# Shaping a nanobody against ribosomal protein uS17

A leucine on a strand near the end of the chain offers a hydrophobic foothold on our target, the small ribosomal subunit protein uS17 from Acidithiobacillus ferrooxidans. Every structure and effect on binding described here comes from a prediction model, with none measured in a laboratory.

Target sequence: MTEAKNPRSLVGTVVSNLMDKSIVVNVERRIQHPLYKKYIRRSKKFHAHDAENICHIGDIVKIEECRPLSKTKSWRLVSVLAEGVIEGDNA

Starting nanobody (VHH): EVQLVESGGGLVQPGGSLTLSCAASGFTISDRYMAWYRQAPGKKRELVAFIDDGGQTTYMDSVKGRFTISRDNAKNSVYLQMNSLRAEDTAVYYCAAYDLEVREKSWGQGTLVTVSS

Predicted complex (target, then binder):
Amino acid sequence: MTEAKNPRSLVGTVVSNLMDKSIVVNVERRIQHPLYKKYIRRSKKFHAHDAENICHIGDIVKIEECRPLSKTKSWRLVSVLAEGVIEGDNA
Amino acid sequence: EVQLVESGGGLVQPGGSLTLSCAASGFTISDRYMAWYRQAPGKKRELVAFIDDGGQTTYMDSVKGRFTISRDNAKNSVYLQMNSLRAEDTAVYYCAAYDLEVREKSWGQGTLVTVSS
Repeated sequence: MTEAKNPRSLVGTVVSNLMDKSIVVNVERRIQHPLYKKYIRRSKKFHAHDAENICHIGDIVKIEECRPLSKTKSWRLVSVLAEGVIEGDNA
Repeated sequence: EVQLVESGGGLVQPGGSLTLSCAASGFTISDRYMAWYRQAPGKKRELVAFIDDGGQTTYMDSVKGRFTISRDNAKNSVYLQMNSLRAEDTAVYYCAAYDLEVREKSWGQGTLVTVSS
């Protein structure tokens, strides 16, 4: 549960779901290089809580900042925005 | 009515390039998350590229460095530039839009890309 009024949110790709109720989300961002004034890509991995274990590797998810749930988890899953693989045969 | 119409698919040789287009109608894409999926015969539909409403992009590992998703909000369109195509890229490619209000995806009809020598 977050205590922040307007928690920061990020969109990224799930790269690990091996730990129970935990995901690792890779977030790429464009930052302006301070010397060249051109945008460059940088990525960072965030550890987030997935209380229901709904995420799969490859999913695009929205996570938001929350009070620390553990030493490395200050983020929680908000929603799965795009499933990496659509389950089901033809429906 | 909401529609997504893909175009630009075709037959190419390995190493070739194609640009897929997705024209949206019935809504504006400017505040939508957009994506390209693909489905090869006998396989599940899988996410290829994703672009958020601010232009940040994410790609499946096998296409990183080869494919580029882009959006043009003024033309209400999304594109997928596919370079260095391989036989395993053969699939029907679908454009998808995430509707933030109802949390549902809208799909196009798909466009076939065949990579064969």

Numbering runs sequentially along each chain, without an antibody scheme. The target's leucine is Leu81, and the binder's Tyr33 (CDR1), Phe50 (CDR2) and Tyr98 (CDR3) gather around it. The binder's framework meets the target's tail from Glu83 to Glu87. Each trial mutates the best design so far, called the template.

## 1. Tyr33Glu/Phe50Ile

What happens when Tyr33Glu/Phe50Ile replaces two aromatic rings? The variant underperforms in silico and is set aside. In the template, Tyr33 rests on the target's Leu81, while Phe50 lies against its Val11, Ile60, Leu81 and Ala82. The model cannot place the variant reliably. A charge and a smaller side chain may both suit this hydrophobic patch poorly, but their effects are not separated here.

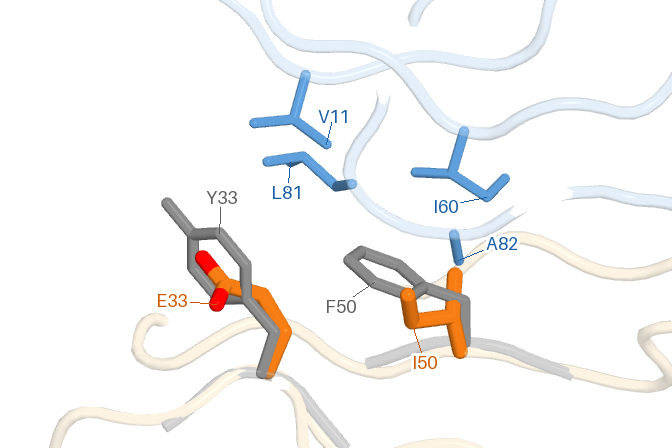
Tyr33Glu/Phe50Ile laid onto the template's pose, with old side chains gray, new ones orange and the target's Val11, Ile60, Leu81 and Ala82 blue. Throughout, dashed lines are the polar contacts of just the one model drawn; some don't hold up in repeat predictions, and the text doesn't count them.

## 2. Asp52Glu

Does lengthening a CDR2 acid by one carbon, with Asp52Glu, matter? The modelled interface improves, and this becomes the template. Asp52 has no consistent partner, whereas Glu52 touches the target's Val11 and forms a salt bridge with its Arg29, probably thanks to the longer reach. The binder's Lys64 also gains a salt bridge with the target's Glu28.

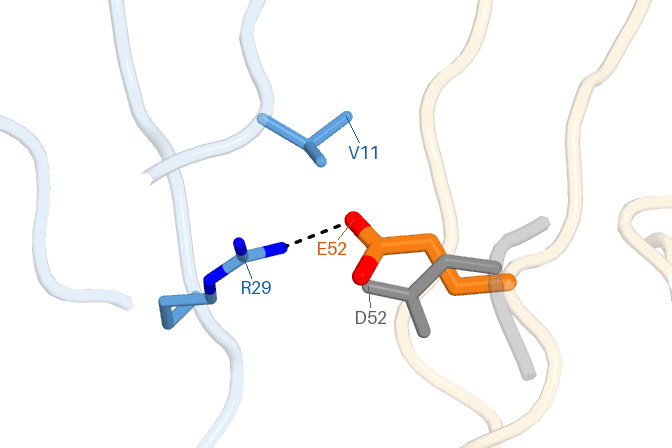
Asp52Glu beside the target's Val11 and Arg29.

## 3. Phe50Leu

Can an aliphatic side chain stand in for a ring, as in Phe50Leu? By the model, this variant is far less likely to bind, so the template stays. Phe50 covers the target's Ile60, Leu81 and Ala82, and with leucine no dependable binding arrangement emerges. Hydrophobic character alone appears insufficient here.

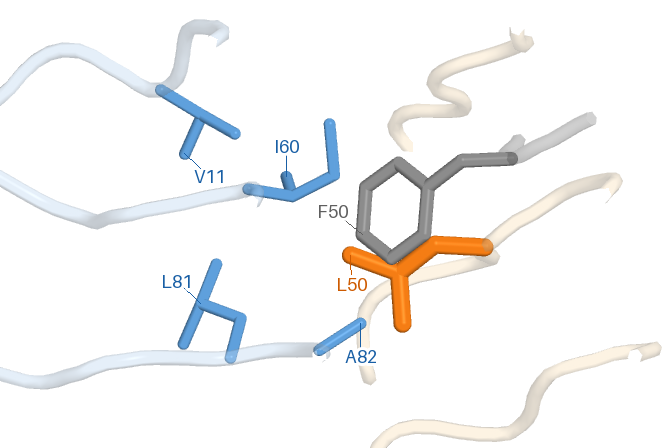
Phe50Leu with the target's Val11, Ile60, Leu81 and Ala82.

## 4. Glu101Ser

What does Glu101Ser, which removes a charge from CDR3, do? The design performs about the same in silico, and the template keeps Glu101. Neither glutamate nor serine holds a lasting contact with the target, which fits the lack of change.

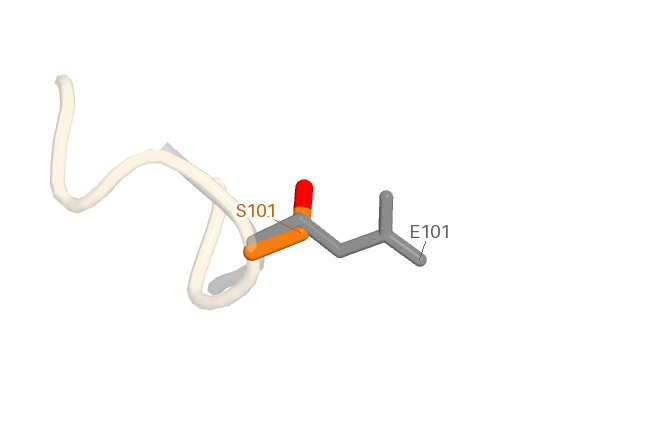
Glu101Ser, with the old binder laid onto the new pose and no target residue close enough to draw.

## 5. Phe50Trp

How does a larger ring fare in Phe50Trp? It underperforms in silico and is not kept. Phenylalanine sits against the target's Ile60, Leu81 and Ala82, but the tryptophan variant's position is uncertain. The double ring may fit this patch less neatly.

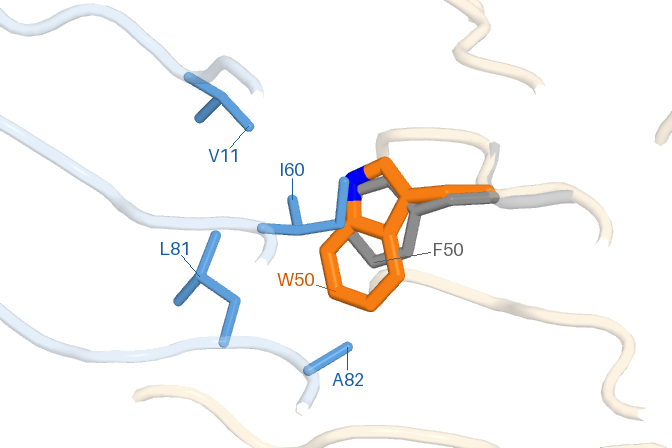
Phe50Trp near the target's Val11, Ile60, Leu81 and Ala82.

## 6. Lys105Asn

What follows when Lys105Asn puts a short, neutral side chain in CDR3? The model rates binding as more likely, and Asn105 joins Glu52 in the template. Lys105 only grazes the target's Glu83 and Ile86, and Asn105 has no regular partner, so the contacts do not explain the gain.

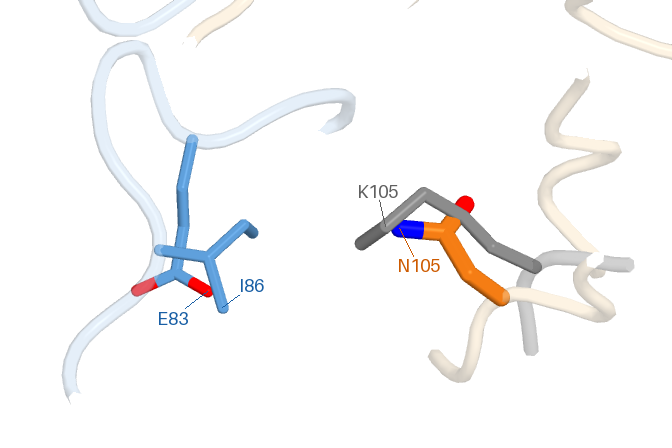
Lys105Asn beside the target's Glu83 and Ile86.

## 7. Phe50Trp

Does Phe50Trp behave differently on the updated template? The modelled interface deteriorates again, and Phe50 stays. This time the tryptophan can be placed: it keeps the target's Ile60 and Leu81 and reaches Val11, but gives up Ala82. The binder's Leu47 also loses Ala82, and its Glu52 loses Val11, suggesting that the extra bulk disturbs neighbouring contacts.

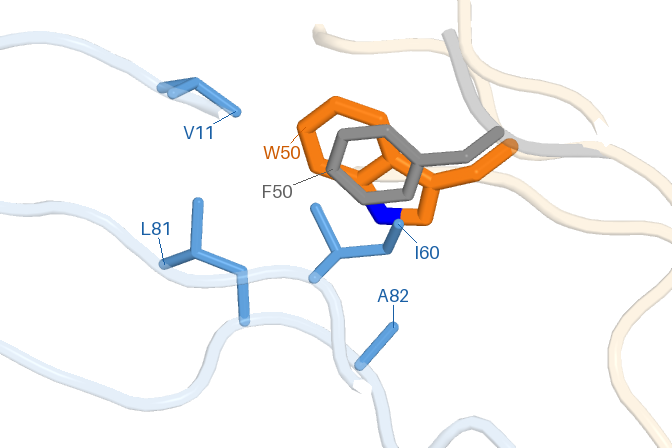
Phe50Trp among the target's Val11, Ile60, Leu81 and Ala82.

## 8. Tyr98Asn/Arg103Tyr

What if Tyr98Asn/Arg103Tyr moves a tyrosine along CDR3? The pair underperforms heavily in silico and is dropped. Tyr98 leans on the target's Leu81 and hydrogen bonds to its Ser79 and Val80 backbone, while Arg103 skims its Val78 and Ser79. The variant has no convincing placement. Losing Tyr98 is a plausible cause, though neither mutation is tested alone.

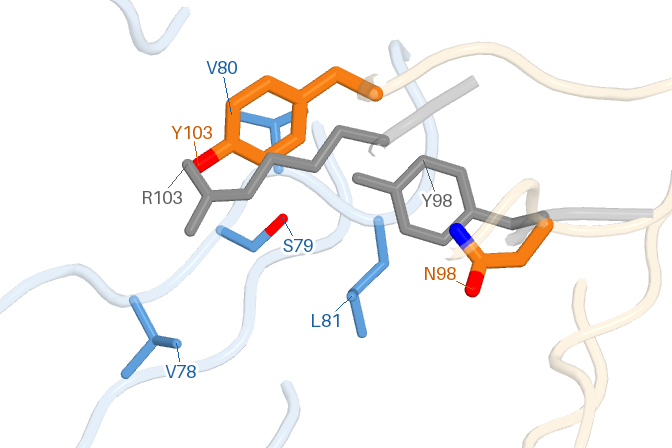
Tyr98Asn/Arg103Tyr laid onto the template's pose, with the target's Val78, Ser79, Val80 and Leu81.

## 9. Phe50Ile/Tyr98Glu

How does the site receive a branched side chain and an acid, in Phe50Ile/Tyr98Glu? Predicted binding becomes much less likely, and the template stands. Two rings that meet the target's Leu81 disappear, including Tyr98 with its hydrogen bonds to the strand. The model settles on no clear complex, possibly because too little covers the hydrophobic surface.

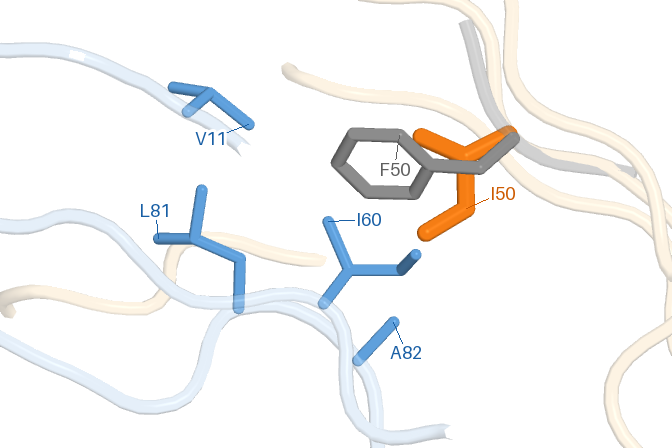
Phe50Ile laid onto the template's pose, with the target's Val11, Ile60, Leu81 and Ala82.

## 10. Thr58Ser/Leu100Ile

Do two conservative mutations, Thr58Ser/Leu100Ile, register at all? They do: the modelled interface deteriorates, and neither is kept. Thr58 presses against the target's Ile60, whereas Ser58, lacking a methyl group, only brushes Ile60 and Thr13. Leu100 lightly touches the target's Lys62, Ser79 and Leu81, and Ile100 retains only the latter two. Looser packing at either position could be responsible.

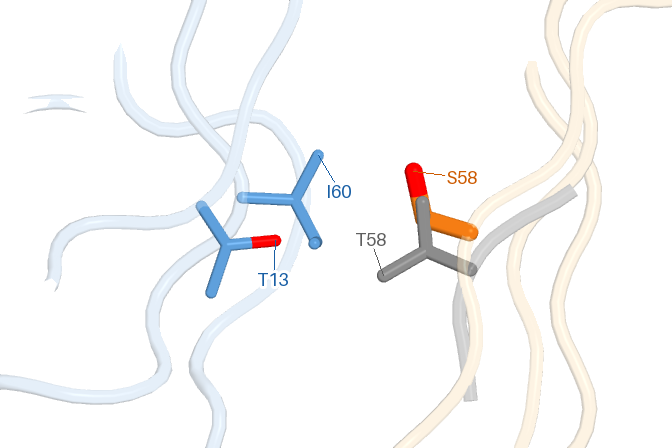
Thr58Ser beside the target's Thr13 and Ile60.

## 11. Phe50Tyr/Arg103Ala

What comes of adding a hydroxyl and trimming an arginine, with Phe50Tyr/Arg103Ala? The variant underperforms by a wide margin in silico and is discarded. It cannot be positioned with confidence. The hydroxyl may be unwelcome where Phe50 meets the target's Ile60, Leu81 and Ala82, but removing Arg103 from beside the target's Val78 and Ser79 could also matter.

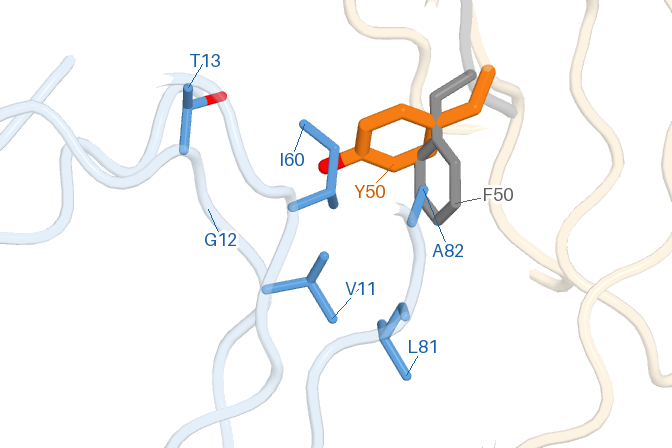
Phe50Tyr laid onto the template's pose, with target residues including Val11, Thr13, Ile60 and Leu81.

## 12. Phe50Leu/Tyr98Trp

Suppose one side chain shrinks while another grows: how does Phe50Leu/Tyr98Trp fare? Binding is less likely by the model, so the template is unchanged. Leu50 keeps phenylalanine's partners, the target's Ile60, Leu81 and Ala82. Trp98 lies against the target's Val80, Leu81 and Glu83, retaining the hydrogen bond to the Val80 backbone but losing that to Ser79.

Elsewhere, the binder's Arg103 gains the target's Ile54, and Glu52 leaves Val11. Leucine can evidently occupy the patch in this setting, but touching the same residues need not mean fitting as well.

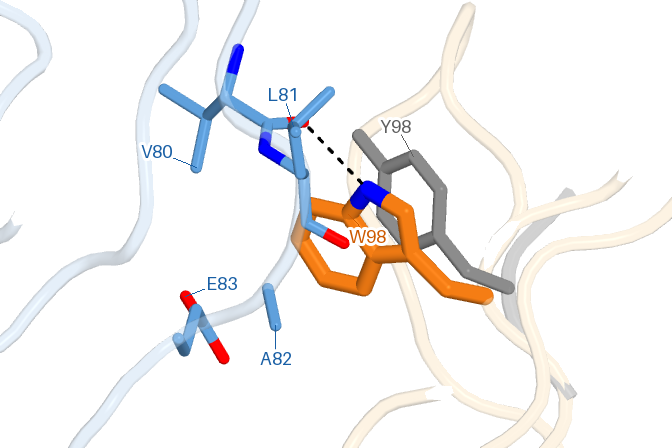
Tyr98Trp, with the old binder laid onto the new pose, beside the target's Val80, Leu81, Ala82 and Glu83.

## 13. Phe50Leu

And Phe50Leu alone on this template? The modelled interface deteriorates sharply, and phenylalanine stays. Its packing against the target's Ile60, Leu81 and Ala82 gives way to an uncertain arrangement. The milder loss in trial 12 hints that Trp98 partly compensates for the leucine.

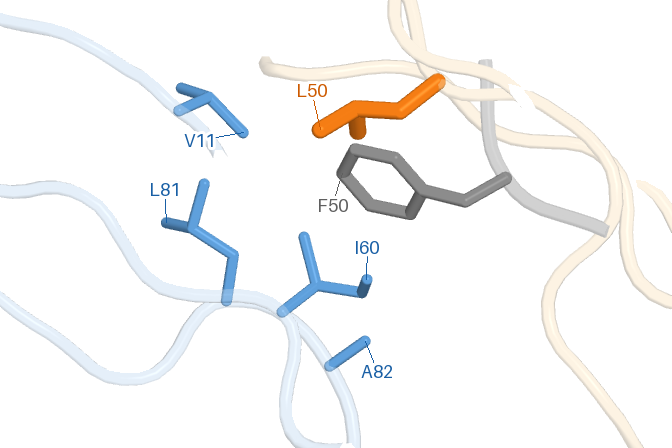
Phe50Leu next to the target's Val11, Ile60, Leu81 and Ala82.

## 14. Phe50Ile/Thr58Asn

What is the effect of the CDR2 pair Phe50Ile/Thr58Asn? It falls far behind the template in silico and is not adopted. Both original residues touch the target's Ile60, and the variant finds no reliable seat. Losing a flat ring and gaining a polar amide may each leave that isoleucine less well covered.

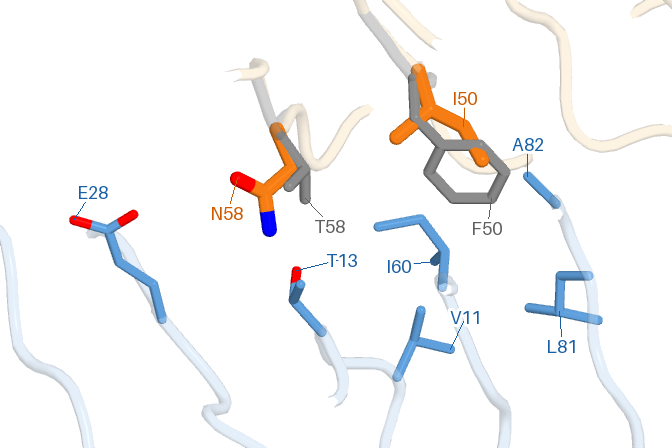
Phe50Ile/Thr58Asn laid onto the template's pose, with target residues including Thr13, Glu28, Ile60 and Leu81.

## 15. Phe50Ile/Gln56Asp

Does an acidic companion change the picture, in Phe50Ile/Gln56Asp? The model again finds binding far less likely, and the template holds. Gln56 makes only glancing contact with the target's Arg29 and Arg30. Aspartate could in principle pair with them, but with Phe50 also replaced, no trustworthy complex appears in which to check.

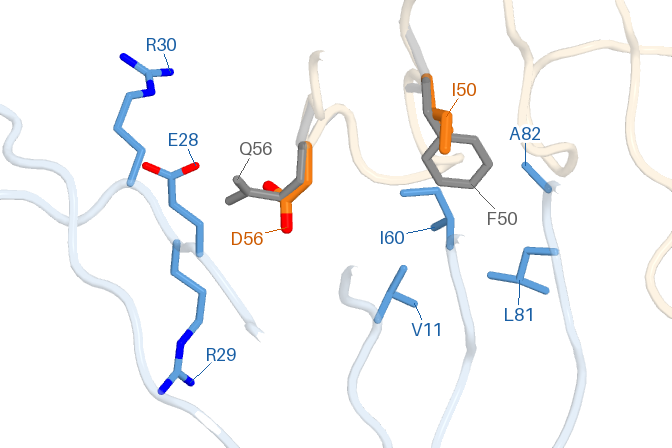
Phe50Ile/Gln56Asp laid onto the template's pose, with target residues including Arg29, Arg30, Ile60 and Leu81.

## 16. Phe50Ile

What does Phe50Ile do by itself? It greatly underperforms in silico and is rejected. Without the ring over the target's Ile60, Leu81 and Ala82, the binder's placement is unresolved, perhaps because a branched side chain cannot reproduce that flat face. This mutation alone suffices for a large loss, so trials 9, 14 and 15 say little about its companions.

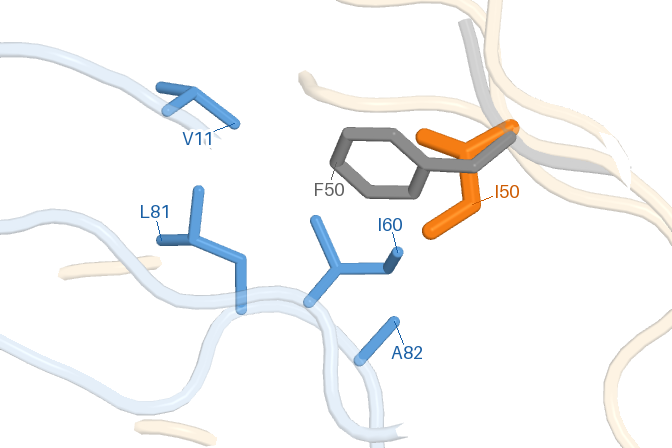
Phe50Ile laid onto the template's pose, near the target's Val11, Ile60, Leu81 and Ala82.

## 17. Gln56Trp/Glu101Ser

What happens when Gln56Trp/Glu101Ser adds a large ring and removes a charge? The variant outperforms the template in silico, and both mutations are carried forward. Where Gln56 hardly reaches the target's Arg29 and Arg30, Trp56 lies against both and against Glu28. Ser101, like Glu101, has no stable partner, and Tyr98 loses its hydrogen bond to the target's Val80 backbone.

Since Glu101Ser alone changes little on an earlier template, Trp56 is the likelier source of the gain. Its broad ring may suit the long side chains of arginine and glutamate.

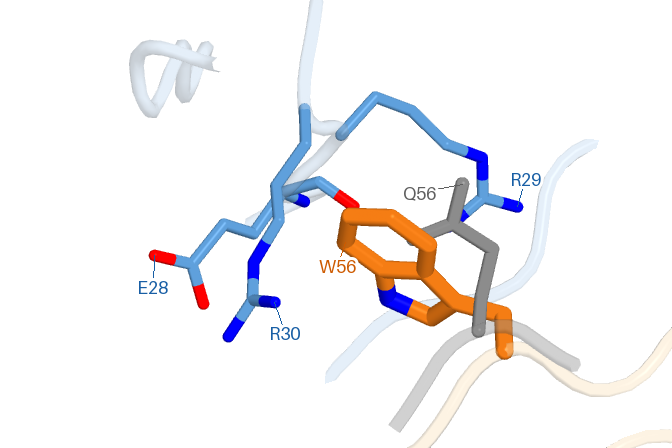
Gln56Trp with the target's Glu28, Arg29 and Arg30.

## 18. Glu52Ala

How much changes when Glu52Ala cuts back the CDR2 acid? Predicted binding is about level, and the template keeps Glu52. By now, this glutamate touches the target's Val11 without the earlier salt bridge. Ala52 has no consistent contact, while Trp56 leaves the target's Glu28, Arg29 and Arg30 for Val11, which may offset the loss.

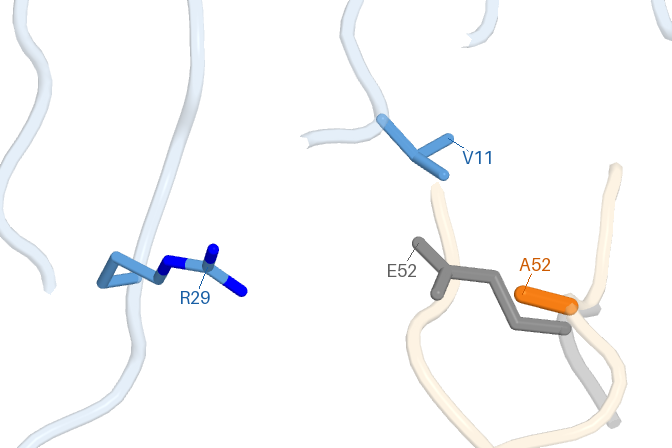
Glu52Ala beside the target's Val11 and Arg29.

## The resulting design and what the predictions favor

The best design comes from trial 17 and carries Asp52Glu/Gln56Trp/Glu101Ser/Lys105Asn. It far outperforms the start in silico, and its interface is predicted with moderate confidence.

Final sequence: EVQLVESGGGLVQPGGSLTLSCAASGFTISDRYMAWYRQAPGKKRELVAFIEDGGWTTYMDSVKGRFTISRDNAKNSVYLQMNSLRAEDTAVYYCAAYDLSVRENSWGQGTLVTVSS

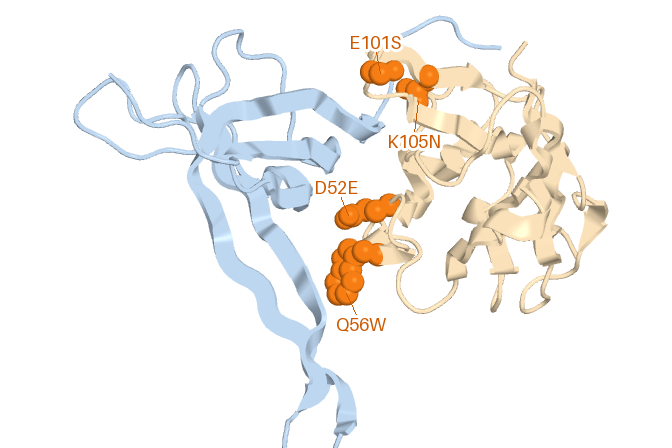
The whole final complex, with the target pale blue, the binder pale orange and side chains that differ from the start as orange spheres.

The predictions favor aromatic cover for the target's hydrophobic patch of Ile60, Leu81 and Ala82. Phenylalanine at binder position 50 is the clearest preference, since every variant with leucine, isoleucine, tyrosine or tryptophan there underperforms. Tyr33 and Tyr98 also cover Leu81, with Tyr98 hydrogen bonding to the target's Ser79, and Thr58 meets Ile60. The case for keeping those three rests on paired mutations.

The modelled framework holds the target's tail, though no trial tests it. The binder's Tyr37, Arg45 and Trp107 surround the target's Ile86, and its Lys44 pairs with Glu87. Tyr37, Arg45 and Leu47 also hydrogen bond to the tail's backbone.

At the edges, the model favors a broad ring at binder position 56 against the target's Glu28 to Arg30, and asparagine over lysine at 105. It prefers glutamate to aspartate at 52, although alanine does about as well as glutamate once Trp56 is present. Position 101 accepts glutamate or serine, and Arg103 ends up hydrogen bonded to the target's Val78 backbone. Above all, the predictions argue against resizing Phe50 or trading the rings around the target's Leu81 for smaller polar or charged side chains.